# An antibody Fv against an Aeromonas phage tail assembly chaperone

The starting design was an antibody Fv set against a largely helical surface of a phage tail assembly chaperone from Aeromonas, possibly just one domain of it. All structures and binding outcomes described here were computed predictions, not measurements.

Target: MNNIDWSQKITPSMRAAEIAKSVRALRDSKLSESGWLVERHRDELEHLTSTALSAEQYVELQAYRQQLRDWPEQPGWPNIEMPSPPDWLALLLK

Starting design: VH: QVQLQQSGTELKKPGASVKISCKATGYSVTSKIMEWIKQRPGHGLEWIGEILAKYDLINYNENFKGKATFTANTSSNTVYMQLSSLTSEDSAVYYCARSSGGTGIEYWGQGTLVTVSA VL: DIVMTQSQKFMSTSVGDRVSVTCKASQNIFFNLAWYQEKPGQSPKTLIYSALFRNSGVPDRFTGSASGTDFTLTITNVQSEDLAEYFCQQTYGRQDTFGGGTKLEIK

This is the structural model for those sequences.
């Protein structure tokens, strides 16, 4: 009987799948951590109050979040750079 | 071509202050995050804080609040860090570094040695 | 504060080898981790950002990986110019923190 132990070999396909899973988890975490800013801005507009984010910042936030959603569909994914947040967002979420 | 040029070596007595400059070339210093990092032999690297001058956003490491102060001069394209009430514990190499929210630190300055001795 | 632990302070290897530098976070930081290389007499340089991605100009023999709170920088086909100290950094918490560093010596 042939006793090949496949559990000790990581194929290129298995490594690619694990990388893709990790990269998708990273993307999902970036969407999750920024979502409350969308909710707050919408609440502020609905209540006709001043907004913490400027209109320009809100457009940048939504563009970033859309880039994150589209990222897995881009040619070369997962081996392409993740979309960068606006710098102000990076400092704000700290 | 992005470069960060820091001011030169500083020799200070305890109780004095020091202001380290970090002049950017190749981009507008207000448009990107500038980090400040402390390096002591045997203590590794410590994050002091960051400034994004375009939005007047500054974050300090809690351990450096009251010690470090960041300012920027847009016309000279330079960011400054002032360290106050110097002690021997402030003797270190200090780096400025440009970062981006998505990629972390992209470029490092050459470092500024500060020596505090009686 | 989030503590980043590099348990190996020194490592020794030979040209052509494969070496792994490890870094452990004291809590979940997701993929908010960078790897830096500091060669003797030079300022640090960024190798890996977001735990997984090579910075521009970094050779493909440098790779980053993550499993839970365990992070690894792997260098394959080690070259003599890889003589350096390697640091991890987390950028998830309010206070960025660095690992203690791992000095890689090339025989």
């Amino acid at each position: 009987m042939n006793n090949i132990d496949w559990s000790q070999k990581i194929t290129p396909s298995m490594r690619a799948a694990e990388i893709a899973k990790s990269v998708r988890a990273l993307r999902d975490s970036k969407l999750s951590e920024s979502g409350w800013l969308v909710e707050r801005h919408r609440d502020e507009l609905e209540h006709l109050t001043s907004t913490a984010l400027s209109a320009e910042q809100y457009v940048e936030l939504q563009a970033y979040r859309q880039q994150l959603r589209d990222w897995p569909e881009q040619p070369g994914w997962p081996n392409i750079e993740m979309p960068s947040p606006p710098d102000w967002l990076a400092l704000l979420l700290k | 071509q992005v470069q960060l040029q820091q001011s030169g070596t500083e020799l200070k007595k305890p109780g004095a202050s020091v202001k380290i400059s970090c002049k950017a070339t190749g981009y507008s210093v207000t448009s990107k995050i500038m980090e400040w990092i402390k390096q002591r032999p045997g203590h590794g690297l410590e994050w002091i804080g960051e400034i994004l001058a375009k939005y007047d956003l500054i974050n300090y490491n809690e351990n450096f609040k009251g010690k470090a102060t960041f300012t920027a001069n847009t016309s000279s394209n330079t960011v400054y860090m002032q360290l106050s009430s110097l002690t021997s514990e402030d003797s270190a190499v200090y780096y400025c570094a440009r970062s981006s929210g998505g990629t972390g630190i992209e470029y490092w300055g050459q470092g500024t040695l500060v020596t505090v001795s009686a | 504060d989030i503590v980043m632990t590099q348990s190996q302070k020194f490592m020794s290897t030979s040209v052509g080898d494969r070496v792994s530098v490890t870094c452990k976070a004291s809590q979940n930081i997701f993929f908010n981790l960078a790897w830096y290389q500091e060669k003797p007499g030079q300022s640090p340089k960024t190798l890996i950002y977001s735990a997984l991605f090579r910075n521009s100009g970094v050779p493909d023999r440098f790779t980053g990986s993550a499993s839970g709170t365990d992070f690894t920088l792997t260098i394959t086909n080690v070259q003599s110019e890889d003589l350096a100290e390697y640091f991890c950094q987390q950028t998830y918490g309010r206070q960025d923190t660095f690992g203690g560093g791992t000095k890689l010596e090339i025989k």

Numbering runs sequentially along each chain. Binder residues are marked VH or VL, and unmarked residues belong to the target.

VH covered the target's C-terminal end, laying hydrophobic side chains against W88 and L91. Salt bridges flanked this patch, from VH K32 to D87 and from VH E50 and VL D96 to K94. VL rested mainly on the helix spanning S22 to K30.

## The two hydrophobic patches

The first mutant combined VH N59D with VL L52G. The asparagine had hydrogen-bonded to the L91 backbone, and the leucine had leaned on V23. The pair was expected to reduce affinity sharply and was dropped. No reliable pose emerged, but aspartate cannot donate a side-chain hydrogen bond, and glycine probably left V23 uncovered.

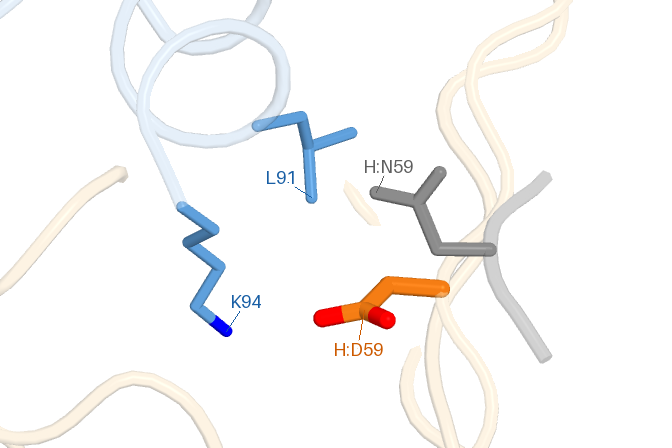
VH N59D near L91 and K94, with the old side chain gray, the new one orange and target residues blue. Only one of the repeated predictions is pictured each time, with dashes for its possible hydrogen bonds; a bond that most other predictions lack is treated as absent in the text.

VL Y49E/F53V replaced a framework tyrosine that grazed E81 and a phenylalanine lying against V23 and W71. This mutant was expected to be a far weaker binder than the start. Its placement was uncertain, though charge repulsion from E81 and lost aromatic packing were plausible causes.

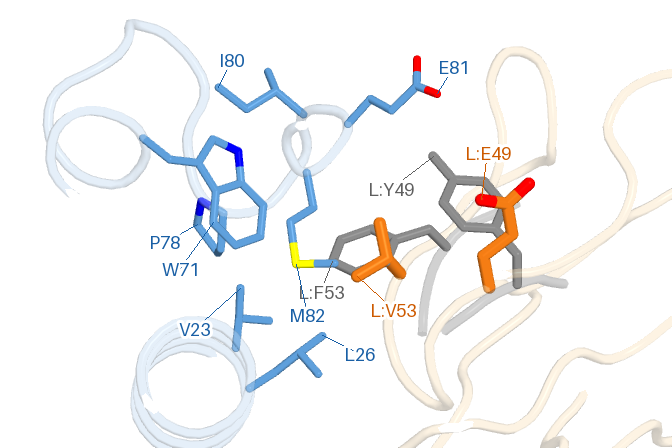
VL Y49E/F53V with target V23, W71 and E81.

VH L57Y came with VL G93W. The leucine had contacted W88 and L91, while the glycine just reached K94. A large loss of affinity was predicted, without a dependable structure. Either new ring may have been too bulky for its site.

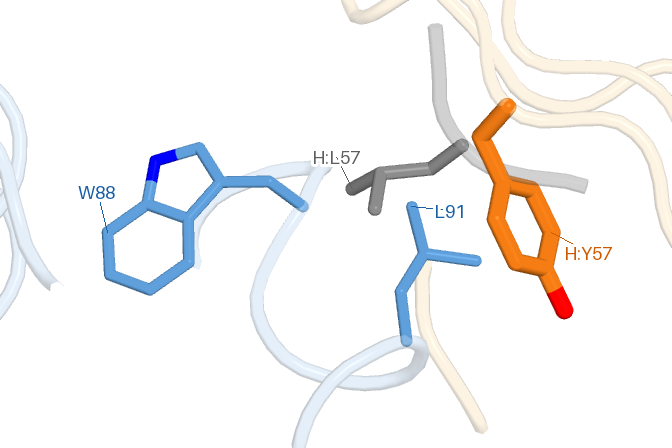
VH L57Y beside target W88 and L91.

## Around D87 and along the helix

VH S99G/G101E altered CDR-H3, where the serine had brushed D87 and the glycine backbone had hydrogen-bonded to it. The changes were expected to reduce affinity greatly. The new contacts could not be assigned, but a carboxylate so near D87 may have been repelled.

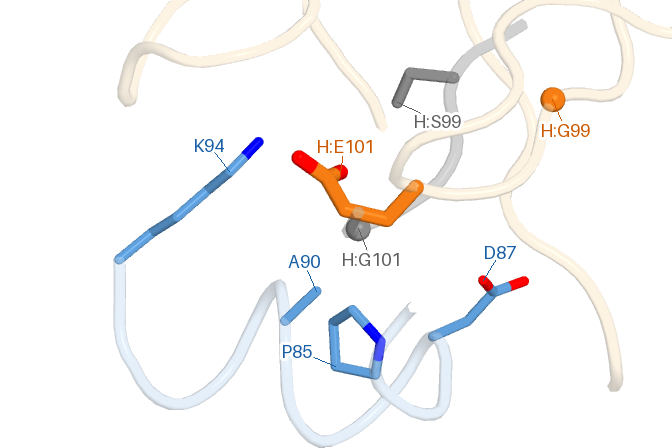
VH S99G/G101E near target P85, D87 and A90.

VH K32Y and VL F31W replaced the lysine paired with D87 and a ring resting on S22, A25 and L26. A weaker binder was expected. With no trustworthy pose, the lost charge and the larger ring both remained possible explanations.

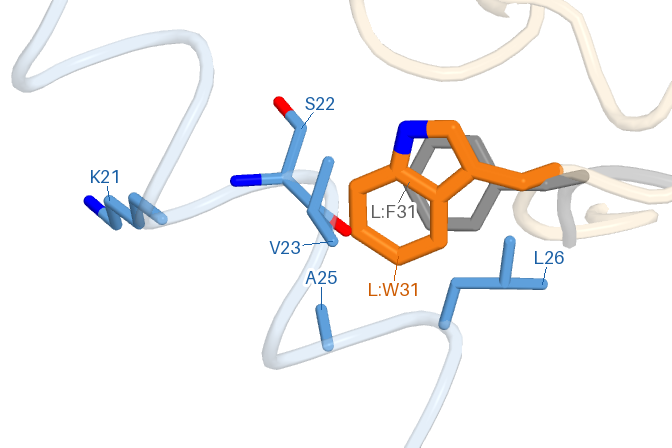
VL F31W overlaid on the starting pose, with target S22, A25 and L26.

VH K32Q/S99I changed the same lysine and the serine at the edge of D87. Predicted affinity fell steeply, and the geometry was unresolved. Removing a positive charge and a hydroxyl may have made the surroundings less hospitable to the target's aspartate.

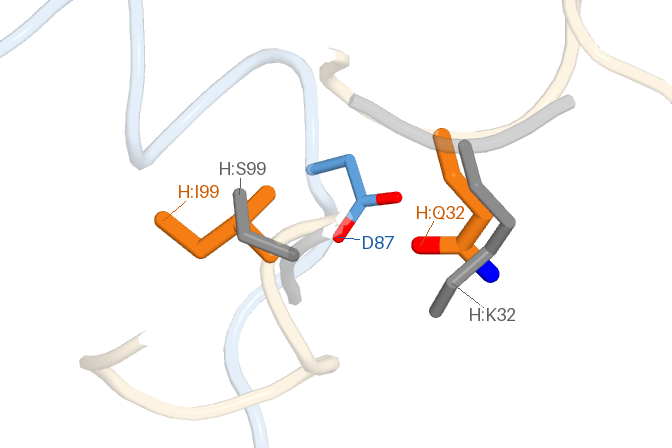
VH K32Q/S99I overlaid on the starting pose, beside target D87.

In VH I33Y/N59F, the original isoleucine had touched D87 and L91, and the asparagine had bonded to the L91 backbone. The mutant was expected to be a much weaker binder. It could not be placed reliably; two rings might have crowded L91, and phenylalanine could not supply the hydrogen bond.

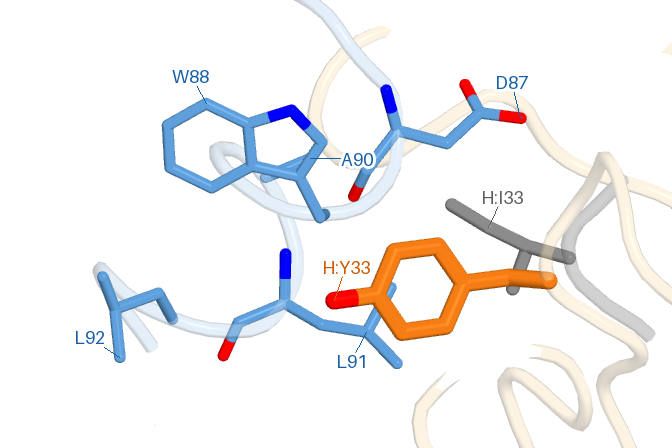
VH I33Y overlaid on the starting pose, near target D87, W88 and L91.

VH G102P was paired with VL F31Y. The glycine had skimmed S84 and P85, and the phenylalanine had covered S22, A25 and L26. These changes were expected to reduce affinity. The proline settled against P85, but the tyrosine only grazed I19 and V23, so lost helix packing probably outweighed the gain. The start remained the best design so far.

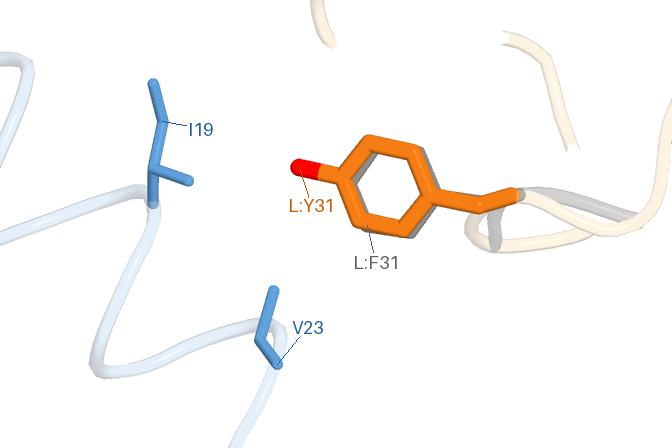
VL F31Y near target I19 and V23, with the earlier binder overlaid on the new pose.

## K94 and the CDR-H3 loop

VH E50Y/N59S replaced a glutamate that lay against L91 and K94, forming a salt bridge with the latter, and the asparagine bonded to L91. A far weaker binder was expected. No clear pose resulted, although the missing charge partner for K94 was a likely contributor.

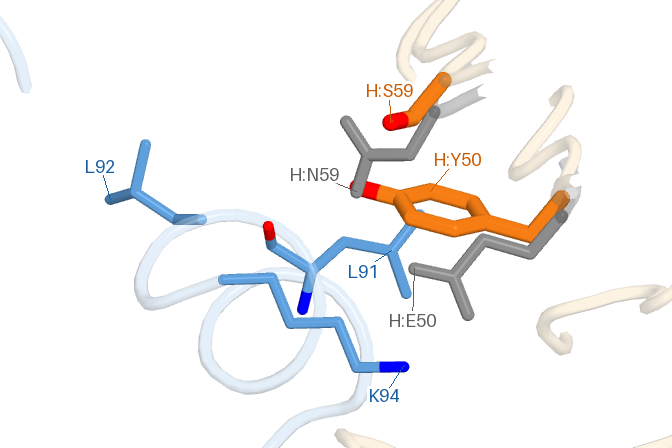
VH E50Y/N59S overlaid on the starting pose, with target L91, L92 and K94.

VH N59Q/G101K changed the residues hydrogen-bonded to L91 and D87, respectively. Affinity was expected to stay about the same, and the starting design was kept. Both hydrogen bonds survived in a shifted pose. The glutamine also touched K94, while the new lysine lay against D87 and A90, close to the like charge of K94.

Elsewhere, VH L57 gained L92 and VL F30 gained V23 and L26. However, VH K32 lost its salt bridge, VH E50 its packing with K94, and VL F31 its contact with L26. Gains and losses apparently cancelled, and VH position 101 could evidently hold a long side chain.

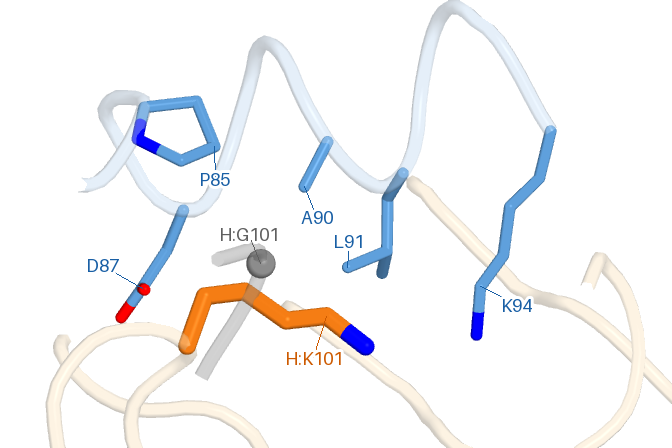
VH G101K among target D87, A90 and K94.

VH N59V and VL D96Q replaced the hydrogen-bond partner of L91 and a salt-bridge partner of K94. This combination was expected to be a weaker binder. Its pose was doubtful, but neither new side chain could reproduce the old interaction, which may explain the decline.

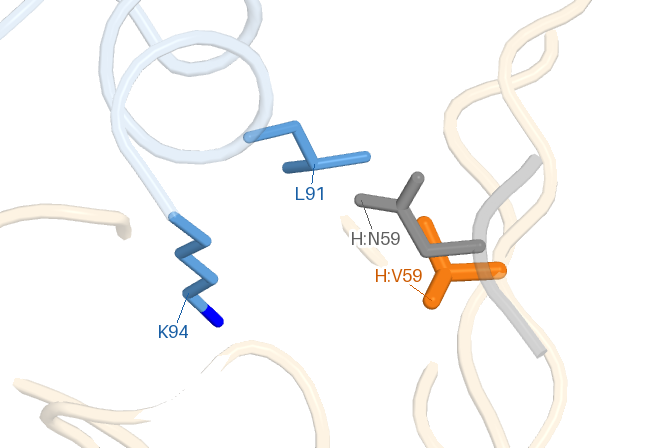
VH N59V beside target L91 and K94.

VH S100T/G101Y altered a serine in slight contact with D87 and the glycine bonded to it. The pair was expected to reduce affinity severely. There were no dependable contacts to explain why.

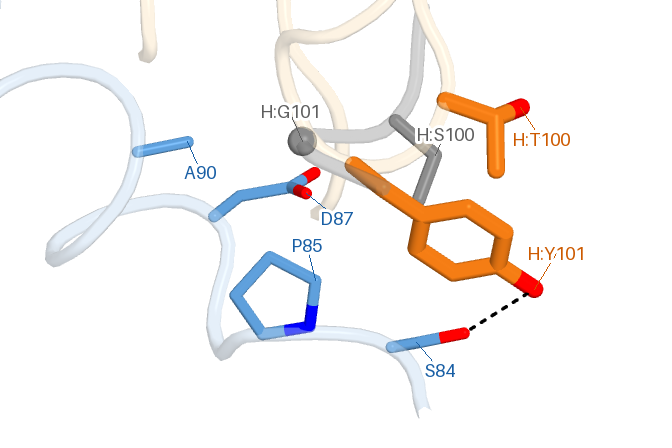
VH S100T/G101Y near target S84, P85 and D87.

In VH S100Y/G102S, both original residues had made only glancing contacts, the serine with D87 and the glycine with S84 and P85. The prediction was a much weaker binder with no settled pose. So little direct contact was at stake that crowding or an altered loop shape seemed the likelier cause.

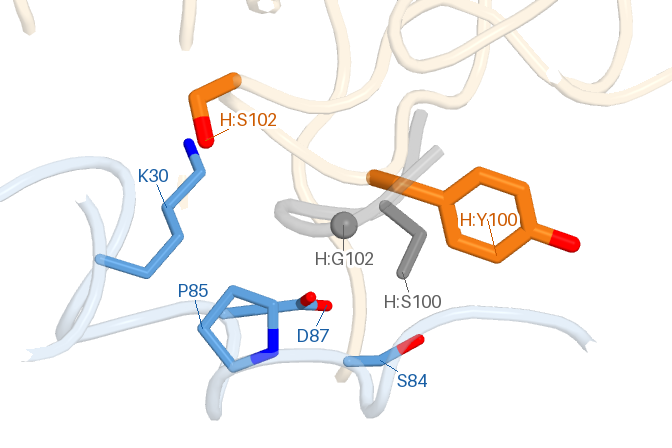
VH S100Y/G102S overlaid on the starting pose, with target S84, P85 and D87.

VH G101L and VL D96W changed the glycine bonded to D87 and the aspartate paired with K94. Expected affinity dropped far below that of the start, still the best design so far. The arrangement was uncertain, but hydrophobic groups probably suited these charged neighbours poorly.

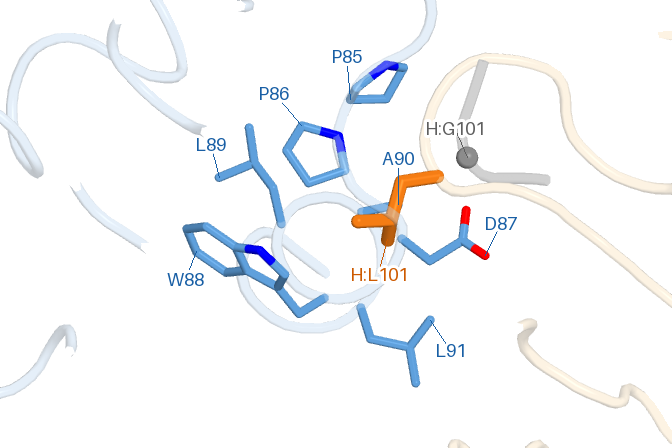
VH G101L overlaid on the starting pose, near target P85, D87 and A90.

## The L91 patch and the interface rim

VH I33V was combined with VL F30R. The isoleucine had contacted D87 and L91, and the phenylalanine had rested on S29. Together they were expected to enhance affinity, and this mutant became the best design so far.

The valine kept only L91, while the arginine lay along S29 and E33 and hydrogen-bonded to S32. VH L52 gained L91, VH L57 gained L92 and VL F31 gained S29, although VH E50 and VL R94 lost packing against K94. Arginine may have suited the polar stretch of helix, and valine may have let its neighbours settle closer. Neither change was tested alone.

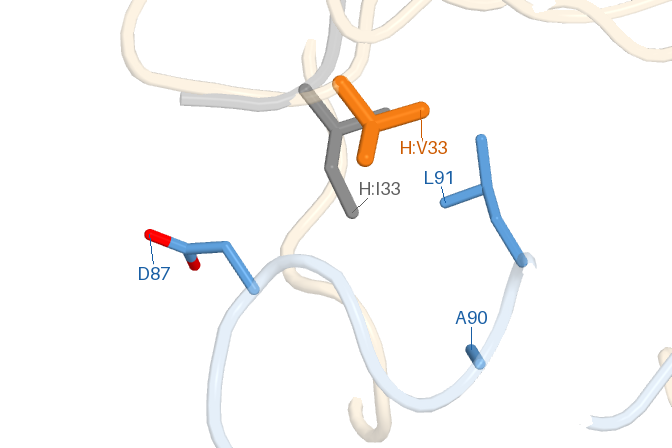
VH I33V with target D87, A90 and L91.

VH L52M/N59L was made on this new background, where the leucine touched D87, W88 and L91 and the asparagine only brushed L91 and K94. It was expected to be a far weaker binder and was discarded. No credible pose was found. Flexible methionine may have fitted the patch less well, or VH position 59 may have needed a polar group.

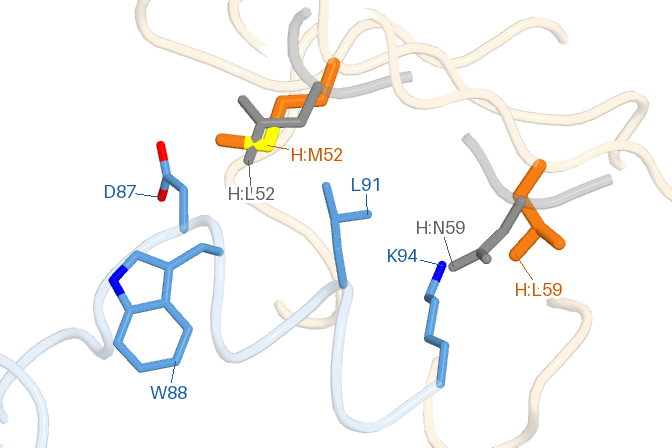
VH L52M/N59L near target D87, W88, L91 and K94.

VH G102F and VL R30G were introduced on the same background. The glycine had scarcely reached P85, while the arginine had engaged S29, S32 and E33. A stronger binder was expected, and both changes were kept. The phenylalanine spread across E81, M82, S84 and P85, whereas VL G30 only skimmed S29 and E33. New packing on the target loop plausibly outweighed the lost helix contacts, though the two effects were not separated.

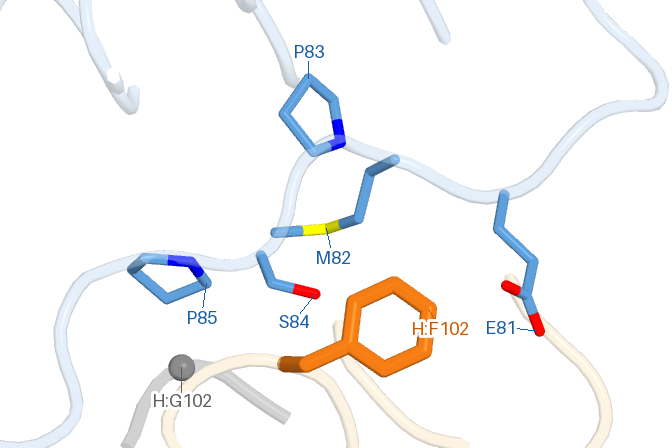
VH G102F with target E81 through P85, the earlier binder overlaid on the new pose.

## The whole interface

The best design overall carried VH I33V/G102F and VL F30G. It was expected to be a far stronger binder than the start, with moderate confidence in its modelled interface.

Final design: VH: QVQLQQSGTELKKPGASVKISCKATGYSVTSKVMEWIKQRPGHGLEWIGEILAKYDLINYNENFKGKATFTANTSSNTVYMQLSSLTSEDSAVYYCARSSGFTGIEYWGQGTLVTVSA VL: DIVMTQSQKFMSTSVGDRVSVTCKASQNIGFNLAWYQEKPGQSPKTLIYSALFRNSGVPDRFTGSASGTDFTLTITNVQSEDLAEYFCQQTYGRQDTFGGGTKLEIK

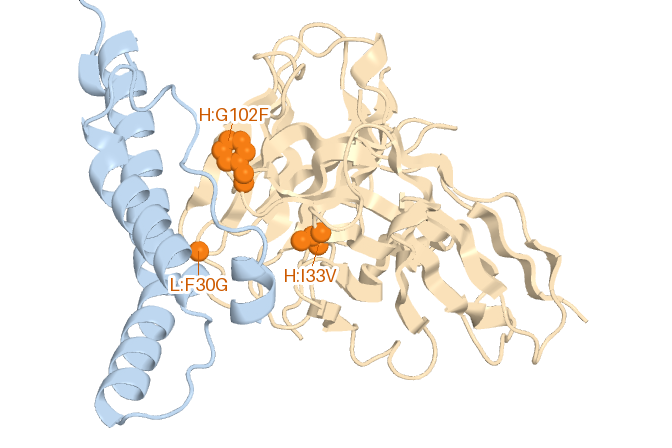
The final complex, with the target pale blue, the binder pale orange and side chains differing from the start as orange spheres.

The predictions favored hydrophobic cover on two patches: VH V33, L52, Y55 and L57 over W88, L91 and L92, and VL F31, L52 and F53 over the S22 to S29 helix and W71. An aromatic ring at VH 102 added the E81 to P85 loop. VL position 30 was permissive, since arginine and glycine each appeared in an improved mutant.

The favored polar partners were acidic VH E50 and VL D96 for K94, an amide at VH 59 for the L91 backbone, and VL N32 for K30 and E33. VH K32 paired with D87, although one shifted pose lost that bridge at no net predicted cost.

The predictions argued against removing those charges, shrinking VL L52 or F53, enlarging VH 33, VH 57 or VL 31, and placing acids beside E81 or D87. Because every mutant carried two changes, each of these single-position preferences remained an inference.